Student: The target is an NlpC/P60 domain-containing protein from Gemmatimonadota: MWGGTQDNGFDCSGLIQYAYGQHGIRLPRMSRDQAHAGAEVTPVADALRPGDILLFSARPGAGVTHVGLYVGELKFIHSSNRGVKLSRLDPADPEGAYWLDRWVGARRVIP

The starting nanobody, numbered sequentially like the target, is: QVQLQESGGGLVQAGGSLRLSCAASGSIDSIFLMGWYRQAPGKQRELVAHSLAGILTAYADSVKGRFTISRDNAKNTVYLQMNSLKPEDTAVYYCNAEIIGTDDWLKNYWGQGTQVTVSS

In silico complex, binder last:
Amino acid sequence: MWGGTQDNGFDCSGLIQYAYGQHGIRLPRMSRDQAHAGAEVTPVADALRPGDILLFSARPGAGVTHVGLYVGELKFIHSSNRGVKLSRLDPADPEGAYWLDRWVGARRVIP
Amino acid sequence: QVQLQESGGGLVQAGGSLRLSCAASGSIDSIFLMGWYRQAPGKQRELVAHSLAGILTAYADSVKGRFTISRDNAKNTVYLQMNSLKPEDTAVYYCNAEIIGTDDWLKNYWGQGTQVTVSS
């Protein structure tokens, strides 16, 4: 359950919009529009700060198909078909290679 | 299996200070969003302060400059330091948190509330 009064069915961009909206920062609803929000961050681990929006592409040429919210320590949260979950950008993690392979950008909307 | 327990409420004279604590216990990986709401008798529950992953804070206008939210991640605890208290701060204060469990899923939790009474 999310946000006290639950609306199940958040997609990944909806999660980001909701999280920042709780803190008075309005973001676009769609992931393709979030891909252009704020300032560009080089998609390498050392450049990330907690709060950055991670941009993923399912395959080469697909554009941004998934987003997540970076929470530090190589961790991000994102919406999946089964709920909101934590995943990792750590190559030592079983899923880390999968997300690193699909990571195509990052945005910073916090000044 | 996560529970939130508030503490630190009580009776204080106007101008005084209180520090509320909210301790999360159970199968916790990390705390994503944690914050405080309050509800005075006959009024709707309102946001007081939120902390997003320790990187963003938001405060209700009525408490800005007087209240400070902080975290101790080692203890899975969030604090609300309340200074320059006013009678209109009298309310039951509730902890609300979005917590990632050890199963990696994010869930929402509420505490039972702690009473704060500010006398003039």

Where does it sit?

Tutor: Against a target helix and neighboring strands and loops. All structures and binding effects here are computed, not measured.

Student: The first design makes L106D in the binder's CDR3. What happens?

Tutor: L106 rests on target V84, and their backbones hydrogen-bond. The mutation is predicted to be very harmful. No reliable pose emerges; plausibly, a charge is poorly suited to lying against valine.

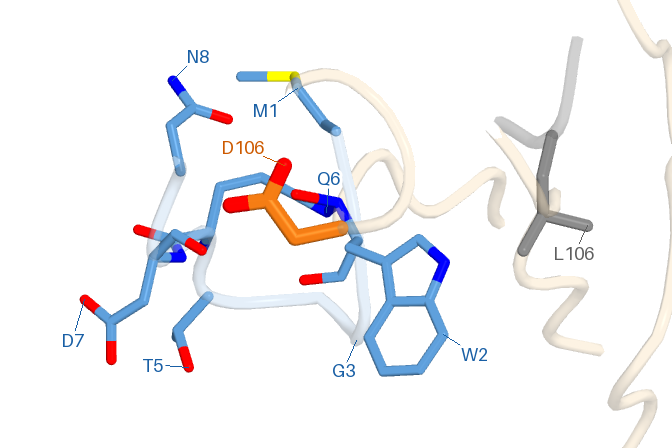
L106D overlaid on the earlier pose, with the old side chain gray, the new one orange, and target residues including W2 and T5 blue. The close-ups each come from a single predicted structure, whose polar contacts are dashed; the discussion ignores those that don't recur across predictions.

Student: What about W105L next door?

Tutor: W105 spreads across target R82, G83, V84 and K85. This design is predicted to bind much more weakly. Its placement becomes uncertain, suggesting that the broad ring helps anchor the starting nanobody.

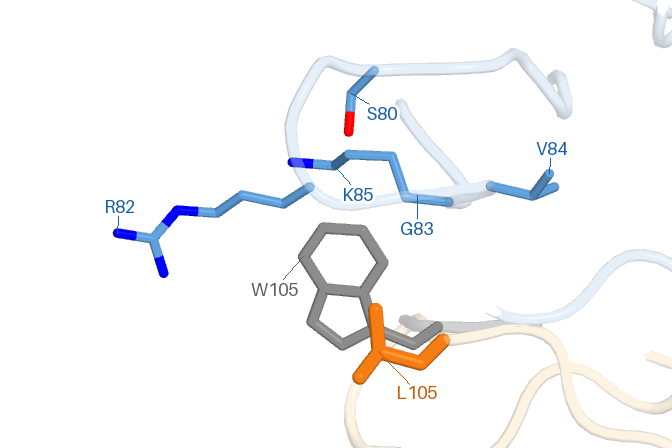
W105L beside target R82 through K85.

Student: And H50S in CDR2?

Tutor: H50 only grazes target Q22 and H23. Serine is predicted to be helpful, and this design becomes the incumbent, the best so far and the base for further mutations. S50 hydrogen-bonds to H23, while binder F32, L52 and I55 gain contacts with target A19, Y20 and I110, respectively. The smaller residue may let its neighbors settle closer.

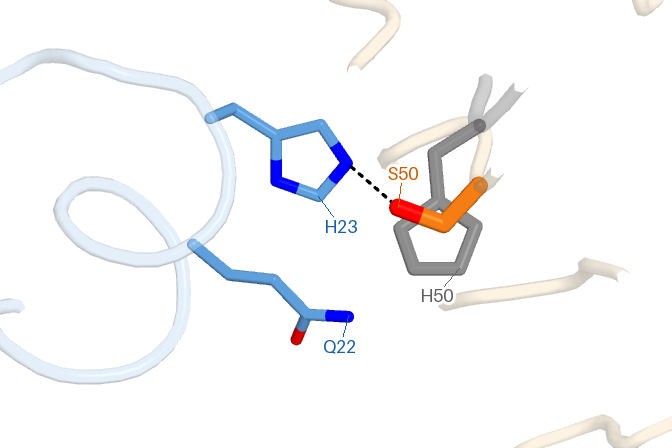
H50S with target Q22 and H23.

Student: Suppose S50P, T57I and I100G come together?

Tutor: S50 bonds to target H23, T57 skims it, and I100 in CDR3 lies against target I77 and L86. The combination is predicted to destabilize the complex greatly. The nanobody shifts, P50 touches Q22 and H23 without the hydrogen bond, and G100 has no stable contact. Either loss could matter.

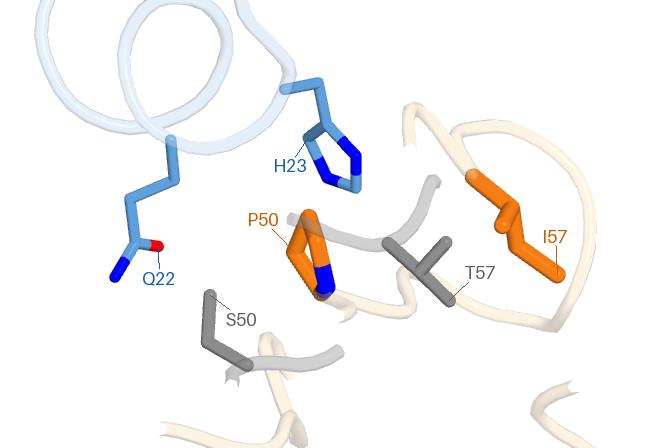
S50P and T57I near target Q22 and H23.

Student: What does L56R do in CDR2?

Tutor: L56 nestles against target Y20, H23 and I25. Arginine is predicted to be harmless, and the incumbent stays. It keeps H23 and I25 and bonds to the H23 backbone, its long stem probably standing in for leucine.

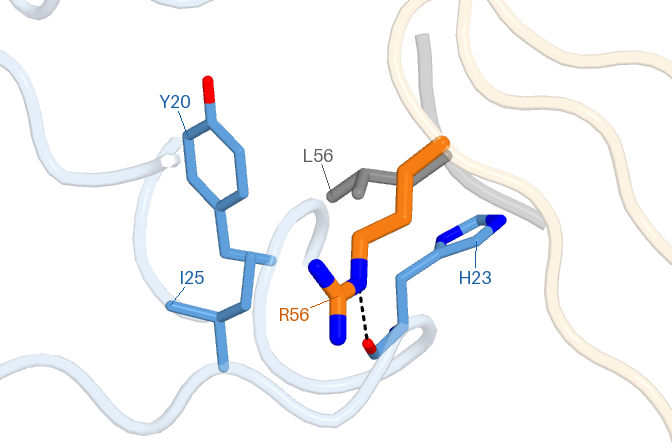
L56R among target Y20, H23 and I25.

Student: And T57D?

Tutor: T57 only brushes target H23. The design is predicted to bind about as tightly, so it is set aside. Aspartate is equally peripheral, which likely explains the tolerance.

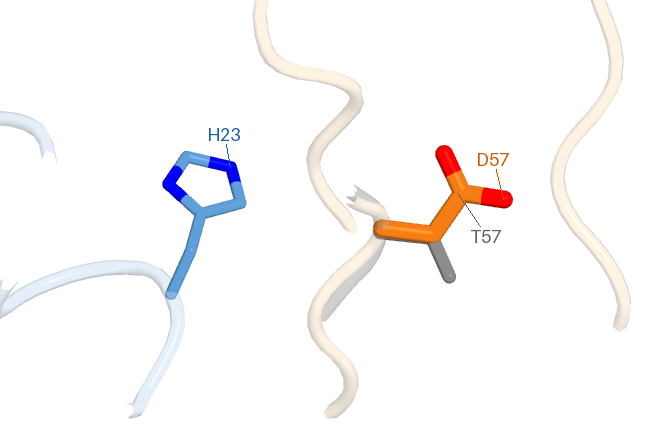
T57D near target H23.

Student: How about I55L, E98N and W105L together?

Tutor: I55 touches target P50 and I110, E98 grazes Y18, and W105 covers R82 through K85. The set is predicted to be harmless, leaving the incumbent in place. L55 keeps both partners, N98 meets target W2, and L105 retains only K85. Framework residues Y37 and L47 gain contacts on the target helix, perhaps offsetting the lost ring.

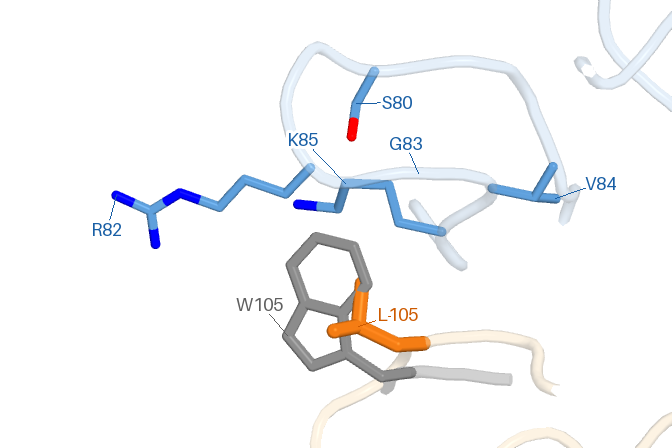
W105L with target S80 and R82 through K85.

Student: What follows from D29K, L33I and S51G?

Tutor: In CDR1, D29 forms a salt bridge with target K75, and L33 skims Y18, Q22 and H23. S51 in CDR2 hardly reaches H23. The design is predicted to bind more tightly and becomes the incumbent. K29 trades the bridge for contact with target L86, I33 and S50 press on H23, and G51 remains marginal. Closer packing may be responsible, though no single mutation can be credited.

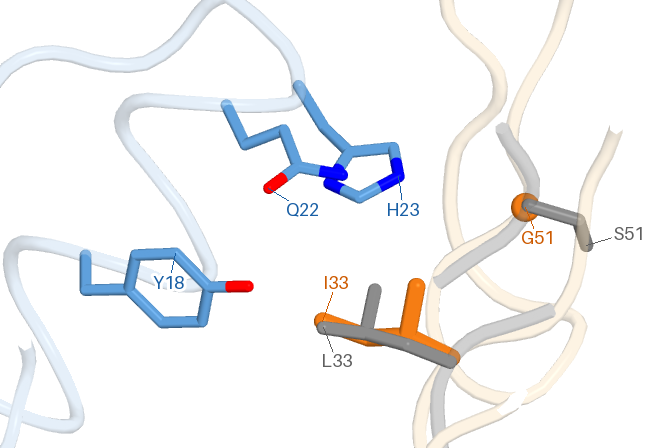
L33I and S51G by target Y18, Q22 and H23.

Student: And L56R on this background?

Tutor: L56 still meets target Y20, H23 and I25. The mutation is again predicted to be harmless and is not kept. Arginine holds those contacts and bonds to the H23 backbone, so a long side chain seems sufficient.

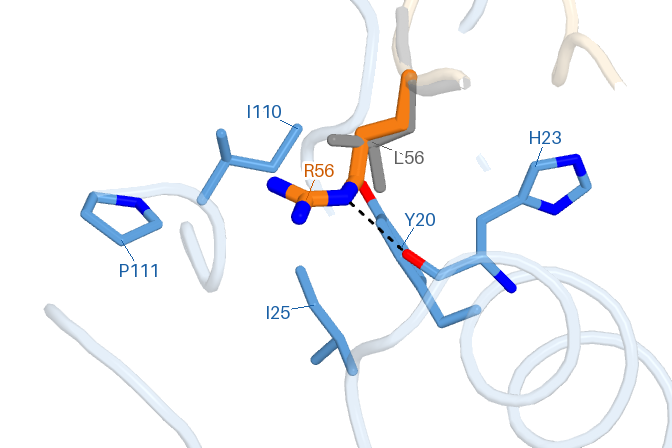
L56R with target Y20, H23, I25 and I110.

Student: What about L52P in CDR2?

Tutor: L52 sits on target A19, Y20 and H23, and its backbone bonds to H23. Proline is predicted to destabilize the complex severely. No dependable pose remains, possibly because proline distorts the loop while removing leucine's reach.

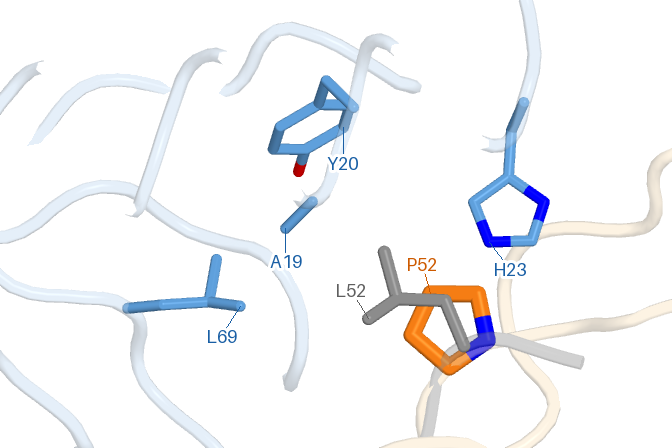
L52P facing target A19, Y20 and H23.

Student: And L52K?

Tutor: This replaces the same leucine against the target helix, and is predicted to be very harmful too. The pose is again uncertain. Lysine has length, but burying its charge in this largely nonpolar patch is probably costly.

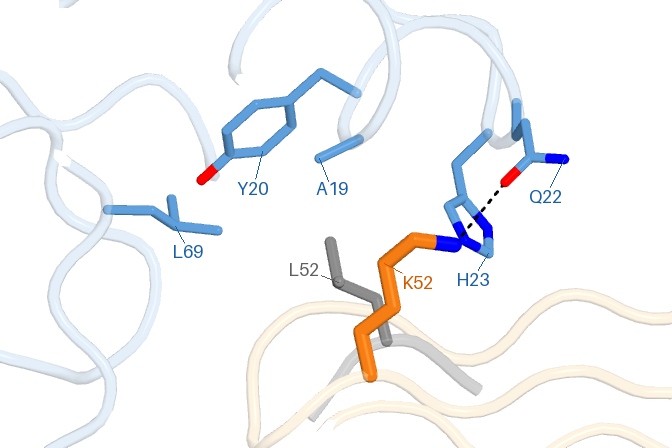
L52K near target A19, Y20, H23 and L69.

Student: How does I100L fare?

Tutor: I100 contacts target I77 and L86. With leucine, the nanobody is predicted to bind far more weakly. Only the L86 contact survives, suggesting that isoleucine's branching is what lets it reach both.

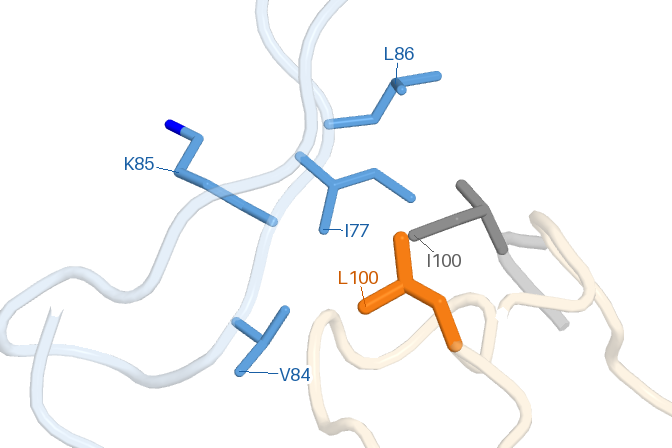
I100L beside target I77 and L86.

Student: What happens with L56S?

Tutor: L56 leans on target Y20, H23 and I25. Serine is predicted to be highly harmful. It hydrogen-bonds to H23 but loses Y20 and I25, and binder S50 and L52 lose hydrogen bonds. Unlike arginine, it appears too short for this patch.

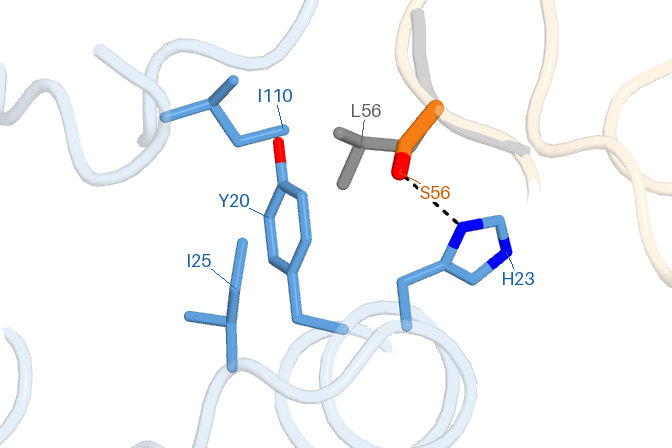
L56S with target Y20, H23 and I25.

Student: And G51Q, T57N and A58D in CDR2?

Tutor: G51 and T57 lightly touch target H23, while A58 rests against it. Together the mutations are predicted to destabilize the complex strongly. Those contacts persist, but S50 loses a bond to target Q22, and I55 leaves target G51. The contacts do not clearly explain so large an effect.

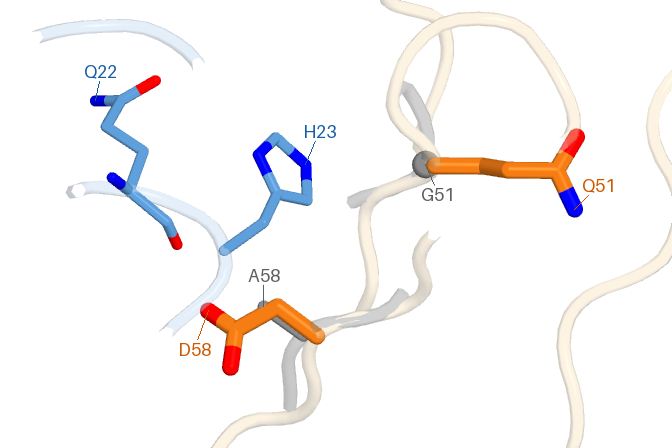
A58D and G51Q around target Q22 and H23.

Student: What does E98D do in CDR3?

Tutor: In the incumbent, E98 hydrogen-bonds to target Y18. Shortening it is predicted to be harmless, and glutamate stays. D98 makes no lasting contact, so that bond seems dispensable.

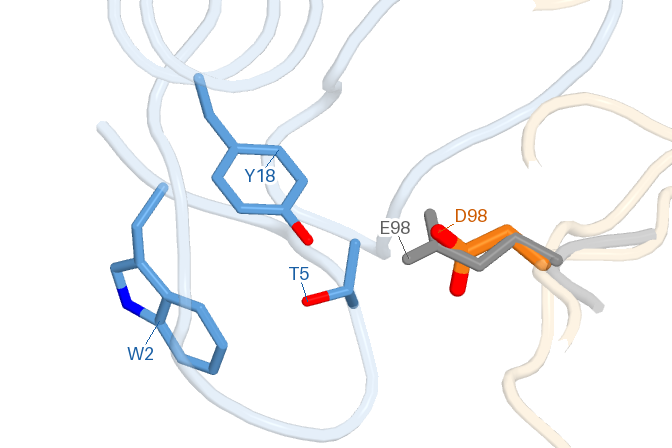
E98D near target W2, T5 and Y18.

Student: And F32I in CDR1?

Tutor: F32 spans target A19, L69 and I77. This design is predicted to bind more weakly. Isoleucine keeps only I77, presumably lacking the ring's reach between helix and strands.

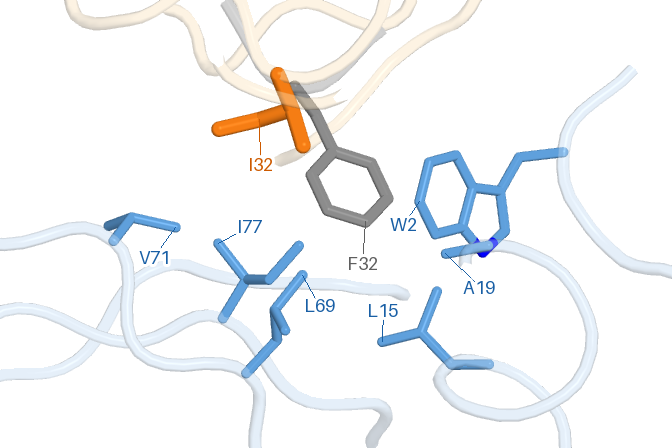
F32I among target A19, L69 and I77.

Student: What about A53L in CDR2?

Tutor: A53 has no consistent target partner. Leucine is predicted to stabilize the complex, giving a new incumbent. It reaches target L69 and V71. Covering that hydrophobic surface apparently outweighs binder I55 losing target P50 and G51.

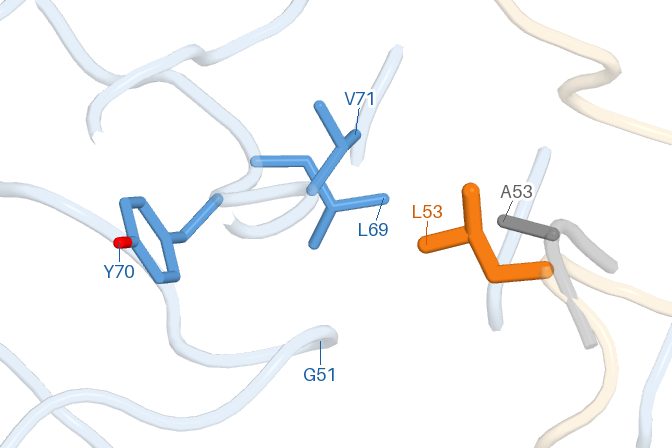
A53L with target L69 and V71.

Student: And L52G, E98D and W105L combined?

Tutor: L52 lies on target A19, Y20 and H23, E98 engages Y18, and W105 covers R82 through K85. The design is predicted to bind much more weakly. G52 merely grazes H23, D98 keeps Y18, and L105 holds only R82 and K85. Lost packing at 52 and 105 is the likely cause, in unknown proportions.

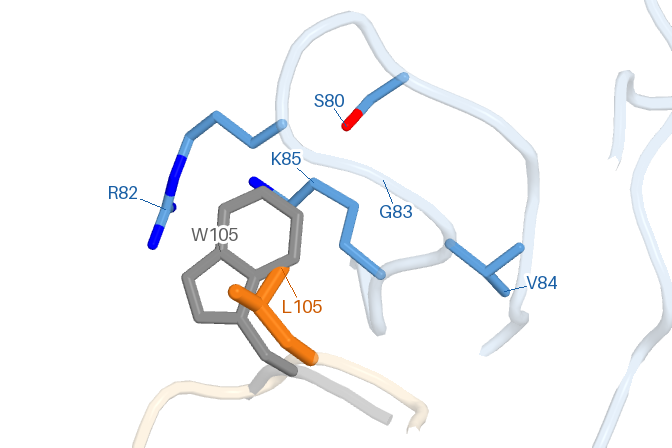
W105L alongside target R82, V84 and K85.

Student: Which design is best overall?

Tutor: The one carrying D29K, L33I, H50S, S51G and A53L. It is predicted to bind far more tightly than the start, with a confidently modelled interface: QVQLQESGGGLVQAGGSLRLSCAASGSIKSIFIMGWYRQAPGKQRELVASGLLGILTAYADSVKGRFTISRDNAKNTVYLQMNSLKPEDTAVYYCNAEIIGTDDWLKNYWGQGTQVTVSS

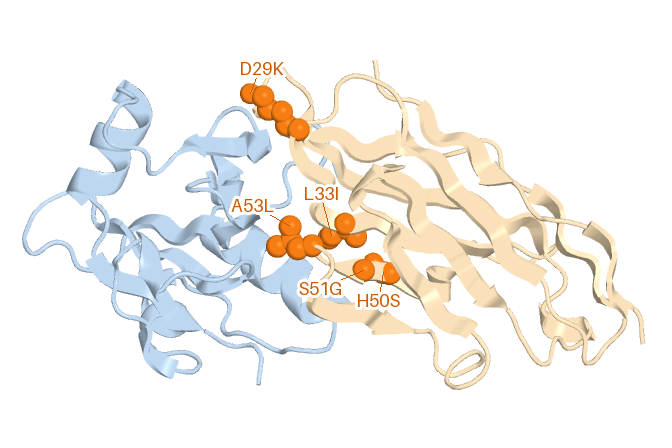
The final complex, with the target pale blue, the binder pale orange, and mutated side chains as orange spheres.

Student: So what does this target want from a binder?

Tutor: The predictions favor well-fitted hydrophobic side chains across its helix and strands. On the binder, that means an aromatic F32 between target A19, L69 and I77, leucine at 52 on the helix, leucine at 53 on L69 and V71, and isoleucine at 100 against I77 and L86. Position 56 needs length to reach target I25, whether from leucine or arginine, while a small, polar S50 suits target Q22 and H23.

In CDR3, they favor the backbones of D104 and L106 pairing with target L86 and V84, and a broad W105, whose replacement is tolerated in only one combination. Aspartate at 57 or 98 makes little predicted difference. The changes to avoid are charge or proline at 52, aspartate at 106, smaller side chains at 32 or 56, and altered branching at 100.